# Side-chain swaps in an antibody Fv against a C39 family peptidase

## The starting design

The starting design was an antibody Fv of 228 residues, modelled against a C39 family peptidase from Pseudomonadota, possibly just one domain of it. Every structure and binding outcome here came from computation, and none was measured.

Target: MNWFKCLVYFMLAAPLPVVLASEKQSVPYFFQYDNLQQGWRACNITSVAMVLDHYQVSLPEHKYSRTPDYLFERFGIKQNPEELAAIFNILAREANSGVRDMFYENGTIQQLREHVKTGHPAIVHGWFTESGHIVVVTGFDGDNYIVNDPAGKWNLKKFAAGKYNNEVSGKNIKYPAKAFDHAINDNGTGDDLWLHLFKTKDQ

Starting Fv: VH: QVQLQESGPGLVKPSETLSLTCSVSGASISDAEWIWIRQPAGKGLEWIGRFLSENVPFYNPSLRSRVTMSVDTSKNQFSLKLTSVTAADTAVYYCARDDEEYNSVGLINYWGQGTLVTVSS VL: DIQMTQSPATLSASVGDRVSITCRASQSIYNFLAWYQQKPGKAPKLLIYKANTLHSGVPSRFSGSGSGSEFTLTISSLQPDDFAIYYCQQYLNLSFTFGQGTKVEIK

Predicted complex (target, then binder):
């Protein structure tokens, strides 16, 4: 009787992983309007900056307190997704980091959801505004995406002309999957997402 | 042991298209960033374009409207086309590769021998 | 769009001379500056990167200095093998730009 109970406690004394001691680090948040220059159009580099800081990519010595301001001075505003991926990958290479921005012009909703469930962030482009917008996806809970939105809070309408709430923090916002999928799914096919997946190279 | 070799016509008529190929040996073309650079006689170096990762071209803005770069992975080659050429496009054309050391991005240590292309009527 | 301006365009010097070449960027490029040497009929060779780091195999008589927007390549004691054209290059952003070159020729 007591032996089985003792064994159970002994095994519970070494549970793992459950690792009550370890919680996944959240992706750092940057609000694009805190940027020193051109914050109003800087969702691109501000989103990349959040992921750079998340992976602790060591930047060259610079005078700025915030990563988005270094990216602006060095690279400027870049809307093209391959140029954004190159910015990340250049800085990762310079830092001798194994993390890479893998851009897919034909990403799928399933790829996005599976990737962020592994605990790695993604960047997506979407018609959250008439001109397009770029956000960091940090998770998916079955009903909602967890998002770091550099512009604040989206109104859940595709082409949300002038209705972004910049007075609310965009950190860890839950966006309903139906509305979010509709905004990132350019042609409605579910397989034309502009999707950045961040992956560590094999050793 | 990486080697780069430019090839293509040495003479091109004005208004026509300049077309060059770079053959790569000793490395897979898919594993690096590749570059085209030119140098007019007695003048400085001008970057034409580079491949970002995944063979995506990025061009010098001053040439962007006339430049196309592409990759042929089956032949381990990459190429340059420059349309609507004039005498100002007469130059030695170099293909090149970015140094692959992790802390040396944007440095050009692997160069082809260069090929002269003359634009003349 | 970052302009690189070298001076002088031509430098006449004798073996043993100390020579300096200046490169100016139109905006701060931090230390993302490289120097190349080019001999007639040859492709350029990398000499210095990060403004002041000698590339492998480059003689110690070559040195680089500067940061931000003003940079200098120095040859402390010019040798016969050093008569060539020298180019600076910025590699700060996605675009590369070169200085127009400095020819070092025998006096």
């Amino acid at each position: 009787m007591n032996w089985f109970k003792c064994l159970v406690y002994f095994m519970l004394a070494a549970p793992l992983p459950v690792v009550l001691a370890s919680e996944k680090q959240s992706v750092p948040y940057f609000f694009q309007y805190d940027n020193l220059q051109q914050g109003w159009r800087a969702c691109n580099i501000t989103s990349v900056a959040m992921v750079l800081d998340h992976y602790q990519v060591s930047l060259p010595e610079h005078k700025y307190s915030r990563t988005p301001d270094y990216l602006f001075e060095r690279f400027g505003i870049k809307q093209n997704p391959e140029e954004l991926a190159a910015i990340f990958n250049i800085l990762a290479r310079e830092a001798n980091s194994g993390v890479r921005d893998m851009f897919y012009e034909n990403g799928t909703i399933q790829q996005l959801r599976e990737h962020v469930k592994t605990g790695h962030p993604a960047i997506v482009h979407g018609w959250f505004t008439e001109s397009g917008h770029i956000v960091v996806v940090t998770g998916f809970d079955g009903d909602n995406y967890i998002v770091n939105d550099p512009a604040g809070k989206w109104n859940l309408k595709k082409f949300a002309a002038g209705k972004y709430n910049n007075e609310v923090s965009g950190k860890n916002i839950k966006y309903p999957a139906k509305a979010f999928d509709h905004a990132i799914n350019d042609n409605g096919t579910g397989d034309d997402l502009w999707l950045h997946l961040f992956k560590t190279k094999d050793q | 042991q990486v080697q780069l070799q430019e090839s293509g016509p040495g003479l091109v008529k004005p208004s026509e298209t300049l077309s060059l190929t770079c053959s790569v040996s000793g490395a897979s073309i898919s594993d690096a960033e590749w570059i085209w650079i030119r140098q007019p006689a007695g003048k400085g170096l001008e970057w034409i374009g580079r491949f970002l990762s995944e063979n995506v071209p990025f061009y010098n803005p001053s040439l962007r409207s006339r430049v196309t770069m592409s990759v042929d992975t089956s032949k381990n080659q990459f190429s340059l086309k420059l349309t609507s050429v004039t005498a100002a496009d007469t130059a030695v054309y170099y293909c090149a590769r970015d140094d692959e050391e992790y802390n040396s991005v944007g440095l050009i240590n692997y160069w082809g021998q260069g090929t002269l292309v003359t634009v003349s009527s | 769009d970052i302009q690189m301006t070298q001076s002088p365009a031509t430098l006449s010097a004798s073996v043993g001379d100390r020579v300096s070449i200046t490169c100016r960027a139109s905006q701060s490029i931090y230390n993302f500056l490289a120097w190349y040497q080019q001999k007639p009929g040859k492709a350029p060779k990398l000499l210095i990167y990060k403004a002041n780091t000698l590339h492998s195999g480059v003689p110690s008589r070559f040195s680089g200095s500067g940061s931000g927007s003003e940079f200098t390549l120095t040859i402390s004691s010019l040798q016969p093998d050093d008569f060539a054209i020298y180019y600076c290059q910025q590699y700060l952003n996605l675009s590369f730009t070169f200085g127009q070159g400095t020819k070092v020729e025998i006096k």

Residues are numbered sequentially along each chain, not by an antibody scheme.

The Fv sat across a largely helical, highly charged surface. Heavy-chain Leu52, Val56 and Phe58, in CDR-H2, covered the target's Glu82, Glu83 and Ala86. Heavy-chain Glu33 and Asp98 formed salt bridges with target Arg93, while heavy-chain Val105 lay against target Ile90 and Arg93. Light-chain Tyr30, Phe32 and residues 92 to 94 met the target mainly around Glu73, Arg74 and Phe75.

Each variant was built on the baseline, meaning the best design so far, and compared with it. Only improvements were carried forward.

## Heavy-chain F58L

Phe58, in CDR-H2, had rested against target Glu83. The predicted call for F58L was that binding went sharply up, and this variant became the baseline.

Leu58 reached target Glu82 and Ala86 as well as Glu83. Heavy-chain Asn55 gained a hydrogen bond to target Asn89, though heavy-chain Glu33 lost its bridge to Arg93. A branched aliphatic side chain probably fitted the alanine and the glutamates' carbon stems better than a flat ring.

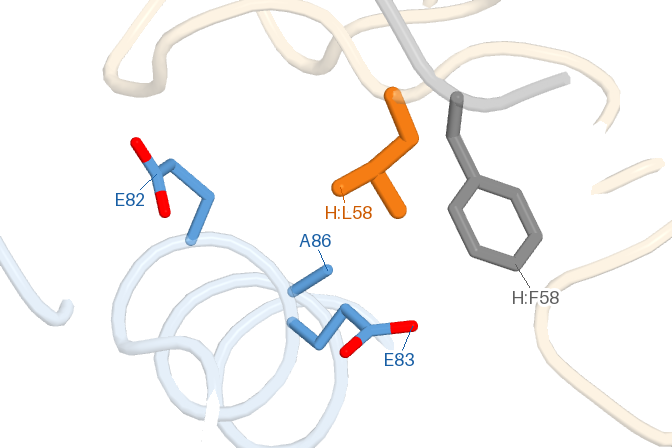
Heavy-chain F58L beside target Glu82, Glu83 and Ala86, with the old side chain gray, the new one orange and target residues blue. Throughout, dashed lines are the polar contacts of just the one model drawn; the description keeps to bonds found in a majority of the models.

## Heavy-chain E101D

Glu101, in CDR-H3, had no lasting contact with the target. Put simply, E101D was predicted to make the Fv stick far less tightly.

Asp101 made no lasting contact either, but the pose moved, and heavy-chain Asn55 and Leu58 lost target Asn89 and Glu82, respectively. The shorter acid may have altered the loop's shape, but its contacts did not explain the loss.

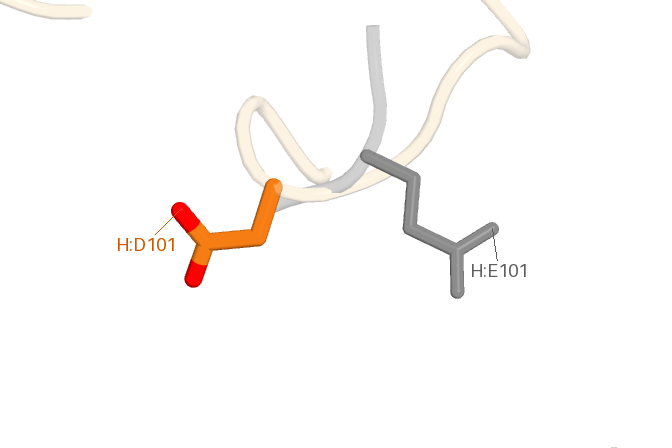
Heavy-chain E101D, with no target residue near enough to draw.

## Heavy-chain Y102D

Tyr102, also in CDR-H3, had leaned on target Arg93 and Asn96 and hydrogen-bonded to Lys201. The Y102D variant's predicted affinity increased, and the swap was kept.

Asp102 had no steady partner. Target Arg93 exchanged its salt bridge with heavy-chain Asp98 for one with heavy-chain Glu54. Removing the ring may have let the arginine settle differently, and negative charge may have suited this basic patch.

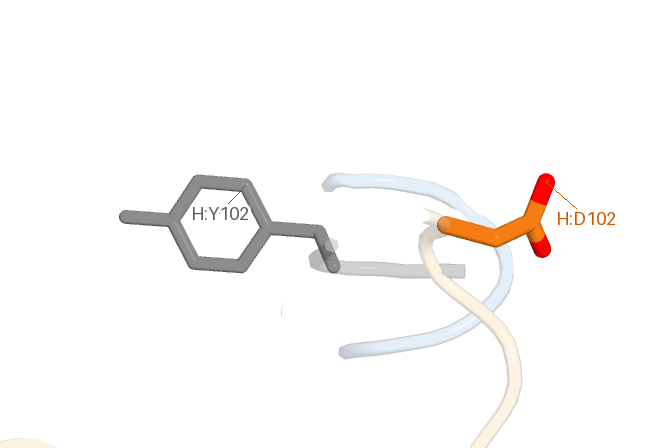
Heavy-chain Y102D, with the old binder laid onto the new pose and no target residue near enough to draw.

## Heavy-chain E54H/light-chain N93M

Heavy-chain Glu54, in CDR-H2, had formed salt bridges with target Arg93 and Arg100 and touched Met102. Light-chain Asn93, in CDR-L3, had only grazed target Arg74 and Phe75. With E54H/N93M in place, modelled binding fell steeply.

His54 held no steady contact, while Met93 lay against Arg74. Heavy-chain Asn55 and Leu58 also let go of target Asn89 and Glu82. Histidine may have sat poorly near the arginines, but the effects of the two swaps could not be separated.

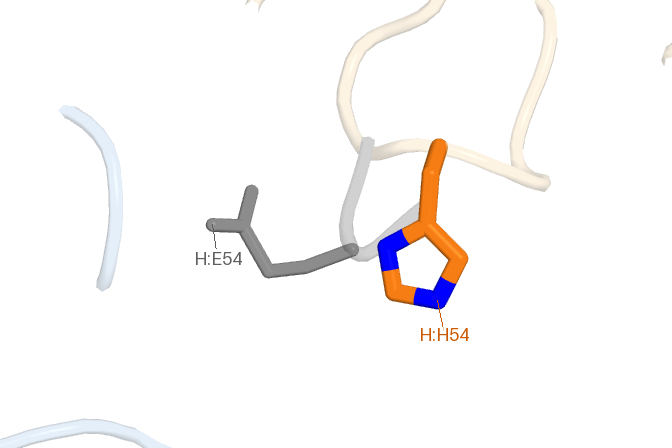
Heavy-chain E54H, with the old binder laid onto the new pose and no target residue near enough to draw.

## Heavy-chain V56I

Val56, in CDR-H2, had touched target Glu82. The Fv bearing V56I was predicted to stick about as well as the baseline, so valine stayed.

Ile56 kept Glu82 and added target Ala85. Heavy-chain Glu54 lost its salt bridges, while heavy-chain Asp98, Asp99 and Ser104 engaged target Arg93. These gains and losses apparently balanced.

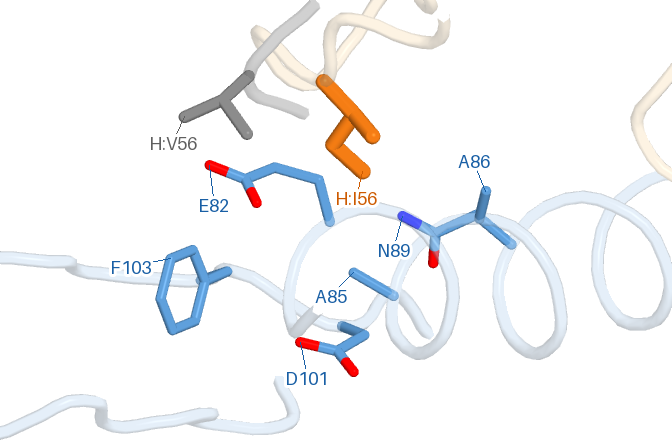
Heavy-chain V56I among target Glu82, Ala85, Ala86, Asn89, Asp101 and Phe103.

## Heavy-chain L58F

Leu58 had covered target Glu82, Glu83 and Ala86. The L58F variant, which restored the original residue, was computed to bind much less strongly than the baseline.

The ring again reached only Glu83, and heavy-chain Glu54 lost its salt bridges. This mirrored the first variant and supported the idea that shape mattered here, beyond hydrophobicity alone.

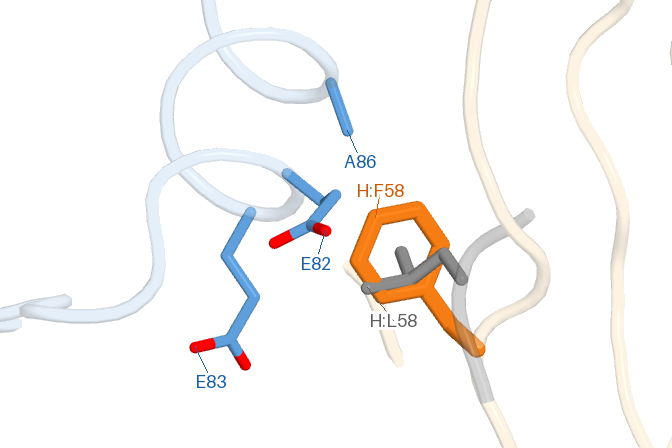
Heavy-chain L58F beside target Glu82, Glu83 and Ala86.

## Heavy-chain S53D/light-chain F32I

Heavy-chain Ser53, in CDR-H2, had brushed target Arg93, and light-chain Phe32, in CDR-L1, had lain against target Arg74. The predicted call for S53D/F32I was that binding went down.

Asp53 bridged to target Arg93 and Arg100, but heavy-chain Glu54 lost those same partners. Ile32 scarcely reached Arg74. The new acid may merely have replaced its neighbor while a useful aromatic contact faded, though neither swap was tried alone.

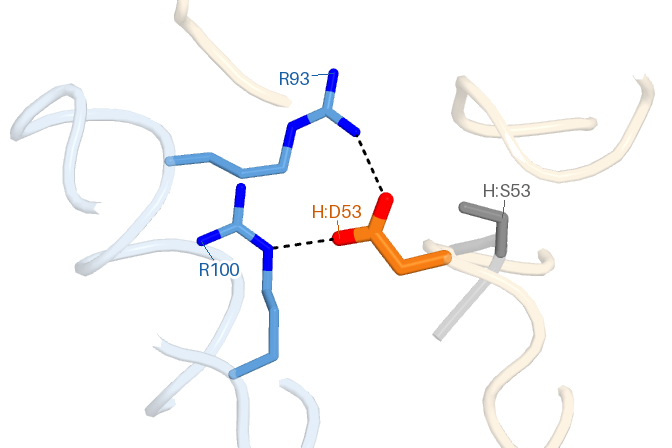
Heavy-chain S53D with target Arg93 and Arg100.

## Heavy-chain E54G

Glu54 had paired with target Arg93 and Arg100 and rested on Met102. In short, E54G was expected to leave the Fv sticking about as before, and it was not adopted.

Gly54 only skimmed target Asn89, Asp101 and Met102, but heavy-chain Leu52, Ser53 and Asn55 picked up Ile90, Arg100 and Met102, respectively. The salt bridges thus seemed dispensable, so their loss alone was unlikely to explain the E54H/N93M result.

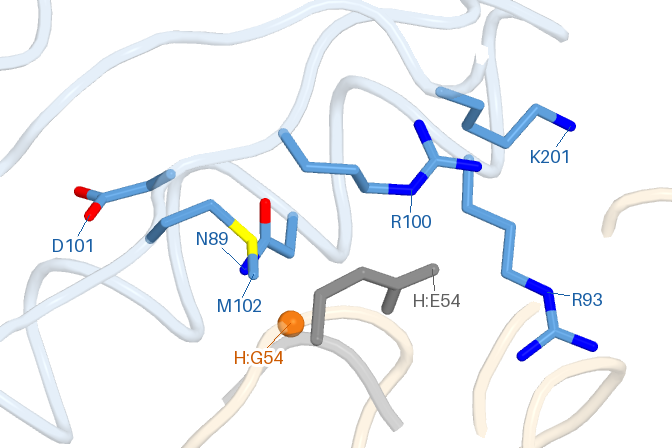
Heavy-chain E54G near target Asn89, Arg93, Arg100, Asp101 and Met102.

## Heavy-chain L58H

Leu58 had spanned target Glu82, Glu83 and Ala86. The L58H variant's predicted affinity decreased greatly.

His58 hydrogen-bonded to Glu83 but gave up the wider packing, and the Fv moved on the target. Like phenylalanine, this flat ring seemed unable to fill leucine's place, even with a polar bond on offer.

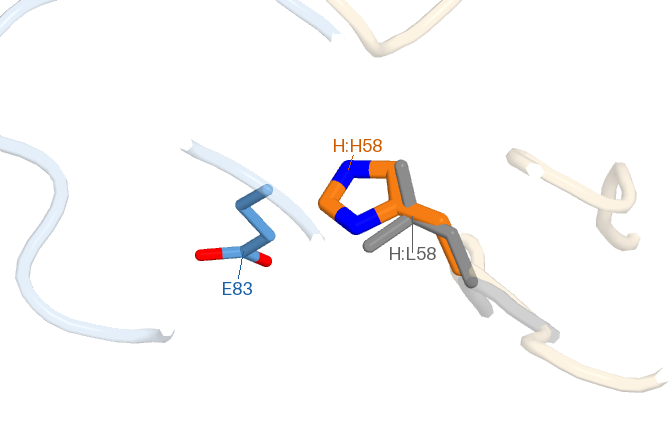
Heavy-chain L58H with target Glu83, the old binder laid onto the new pose.

## Heavy-chain L52Y/light-chain L92F

Heavy-chain Leu52, in CDR-H2, had by now come to rest on target Arg93. Light-chain Leu92, in CDR-L3, had lain against target Arg74 and hydrogen-bonded to it through the backbone. With L52Y/L92F in place, predicted binding rose, and both swaps entered the baseline.

Tyr52 had no lasting contact, while Phe92 kept both interactions with Arg74. Target Arg93 passed from heavy-chain Glu54 to heavy-chain Asp98 and the Asp99 backbone. An aromatic face may have suited Arg74, or the rearrangement at Arg93 may have helped; neither swap could be credited alone.

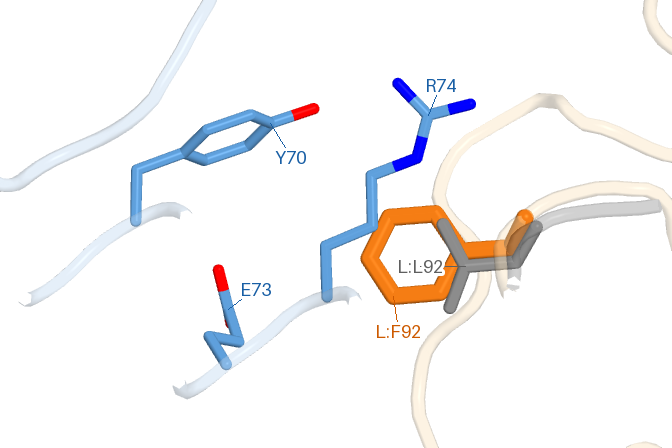
Light-chain L92F beside target Tyr70, Glu73 and Arg74.

## Light-chain F92W/L94M

In CDR-L3, Phe92 had held target Arg74, and Leu94 had sat against target Phe75 and Glu83. The Fv bearing F92W/L94M was predicted to stick far worse than the baseline.

The pose slid. Trp92 landed among target Phe75, Lys78, Glu83, Ala86 and Ile87, while Met94 ran along Glu73 to Gly76. Heavy-chain Leu58 lost target Ala86. The bulkier pair probably did not fit the earlier arrangement, and its new contacts did not compensate.

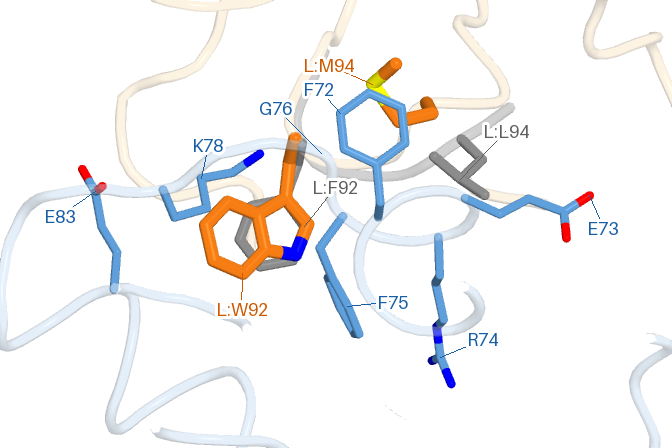
Light-chain F92W/L94M near target Phe72 to Gly76, Lys78 and Glu83, with the old binder laid onto the new pose.

## Heavy-chain Y52N

Tyr52 had kept no steady hold on the target. The Y52N variant was computed to bind about as strongly as the baseline, which kept tyrosine.

Asn52 likewise found no partner. The ring therefore seemed unnecessary, hinting that the earlier gain came from light-chain Phe92 or from removing heavy-chain Leu52.

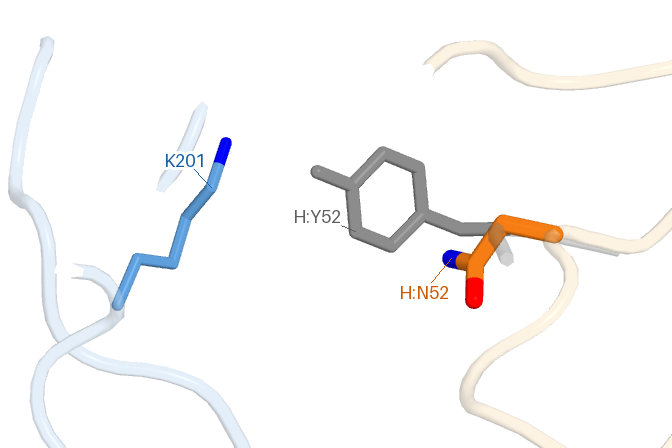
Heavy-chain Y52N near target Lys201.

## Light-chain F92Y/L94Y

Phe92 had engaged target Arg74, and Leu94 had touched target Phe75 and Glu83. For F92Y/L94Y, the predicted call was that binding went down.

Tyr92 preserved the Arg74 interactions. Tyr94 reached target Lys78 and hydrogen-bonded to Glu83 but left Phe75, and heavy-chain Leu58 lost target Ala86. Trading hydrophobic contact for polar contact at position 94 was a plausible cause, though this pair could not establish it.

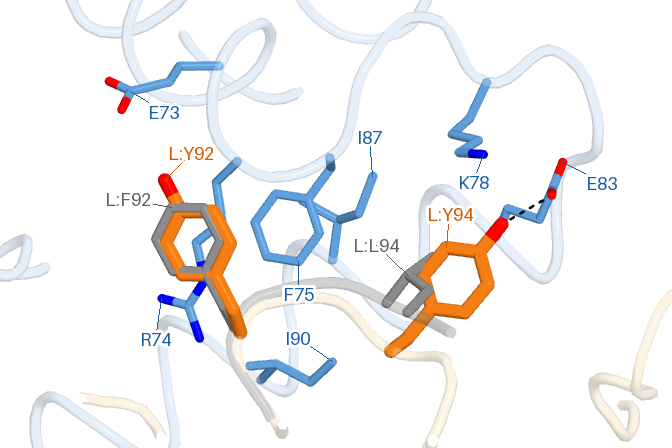
Light-chain F92Y/L94Y beside target Glu73, Arg74, Phe75, Lys78 and Glu83.

## Heavy-chain Y52R/V56L

Tyr52 had lacked a steady partner, and Val56 had been resting on target Phe103. Put simply, Y52R/V56L was predicted to leave the Fv sticking much as before, and neither swap was kept.

Arg52 brought positive charge near target Arg93, which lost its bonds to heavy-chain Asp98 and Asp99. Leu56 spread over target Glu82, Phe103 and Glu105. Broader packing may have offset the repulsion, or both positions may simply have been tolerant.

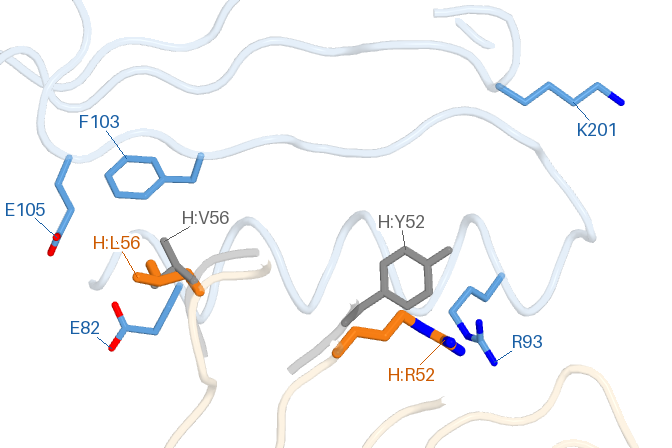
Heavy-chain Y52R/V56L near target Glu82, Arg93, Phe103, Glu105 and Lys201.

## Heavy-chain L58R/light-chain F92D

Heavy-chain Leu58 had covered target Glu82, Glu83 and Ala86, and light-chain Phe92 had lain along target Arg74. The L58R/F92D variant's predicted affinity decreased sharply.

The complex could not be modelled reliably, so no new contacts could be assigned. Each new charge was opposite to that of nearby target residues, yet removing both hydrophobic side chains probably cost more than charge pairing could repay.

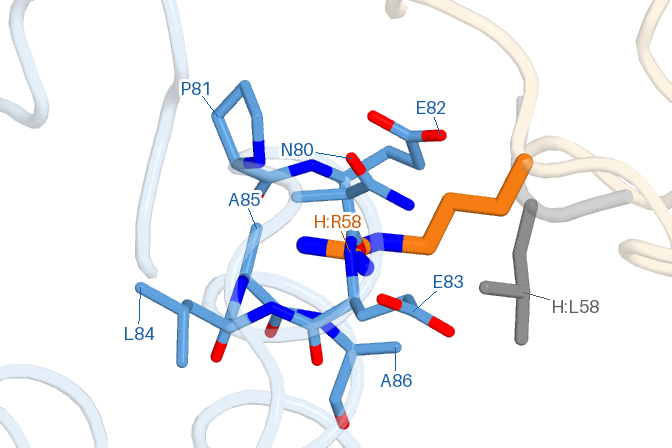
Heavy-chain L58R near target Asn80 to Ala86, with the variant laid onto the earlier design's pose.

## Light-chain L94H

Leu94 had nestled against target Phe75 and Glu83. With L94H in place, modelled binding fell steeply.

The Fv took up a different pose, in which His94 touched target Phe72 and Gly76 and hydrogen-bonded to the Phe72 backbone. As the only lone swap at this position, it gave the clearest sign that leucine helped seat the light chain.

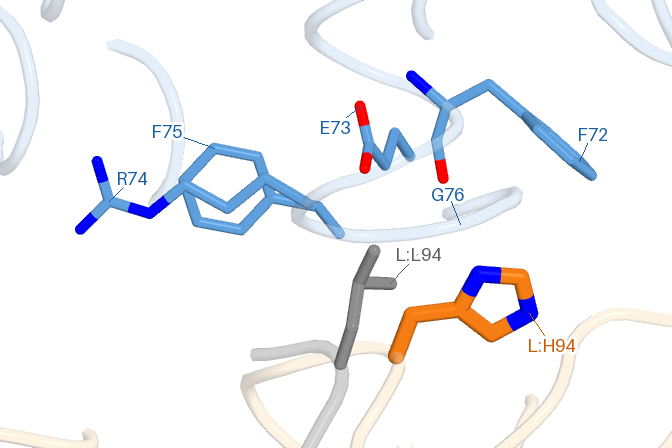
Light-chain L94H beside target Phe72 to Gly76, with the old binder laid onto the new pose.

## The resulting design

The best design carried heavy-chain L52Y/F58L/Y102D and light-chain L92F. It was predicted to bind far better than the start, with a confidently modelled interface.

Final Fv: VH: QVQLQESGPGLVKPSETLSLTCSVSGASISDAEWIWIRQPAGKGLEWIGRFYSENVPLYNPSLRSRVTMSVDTSKNQFSLKLTSVTAADTAVYYCARDDEEDNSVGLINYWGQGTLVTVSS VL: DIQMTQSPATLSASVGDRVSITCRASQSIYNFLAWYQQKPGKAPKLLIYKANTLHSGVPSRFSGSGSGSEFTLTISSLQPDDFAIYYCQQYFNLSFTFGQGTKVEIK

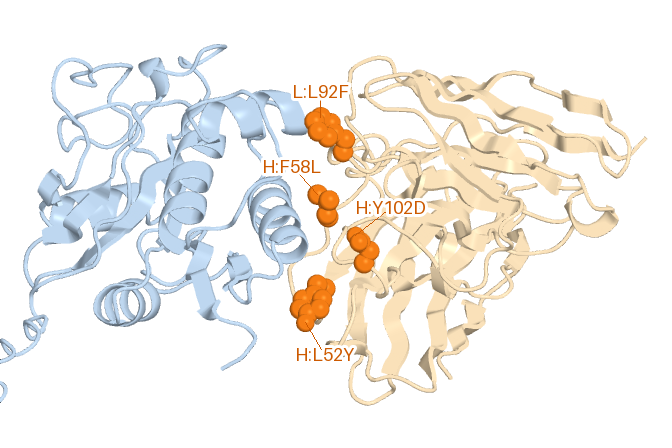
The whole final complex, with the target pale blue, the Fv pale orange and side chains that differ from the start as orange spheres.

## What the target wanted from a binder

The predictions most clearly favored leucine at heavy-chain 58, over target Glu82, Glu83 and Ala86, and at light-chain 94, against target Phe75 and Glu83. At target Arg74 they favored light-chain Phe92, with its backbone hydrogen bond, and light-chain Phe32, although that evidence came only from paired swaps.

Target Arg93 was held by acids and backbone bonds, in the end from heavy-chain Glu33, Asp98, Asp99, Asn103 and Ser104, with Val105 alongside. Its partners changed readily, and no particular salt bridge seemed essential. On the heavy chain, the models preferred aspartate to tyrosine at 102 and glutamate to aspartate at 101, though neither preferred residue steadily touched the target. Heavy-chain 52 and 56 allowed some variation, and 54 accepted glycine.

The predictions argued against flat rings at heavy-chain 58, histidine at light-chain 94, enlarging light-chain 92 and 94 together, and replacing heavy-chain 58 and light-chain 92 together with charged residues. Even on this charged surface, they favored well-fitting hydrophobic side chains over additional polar bonds.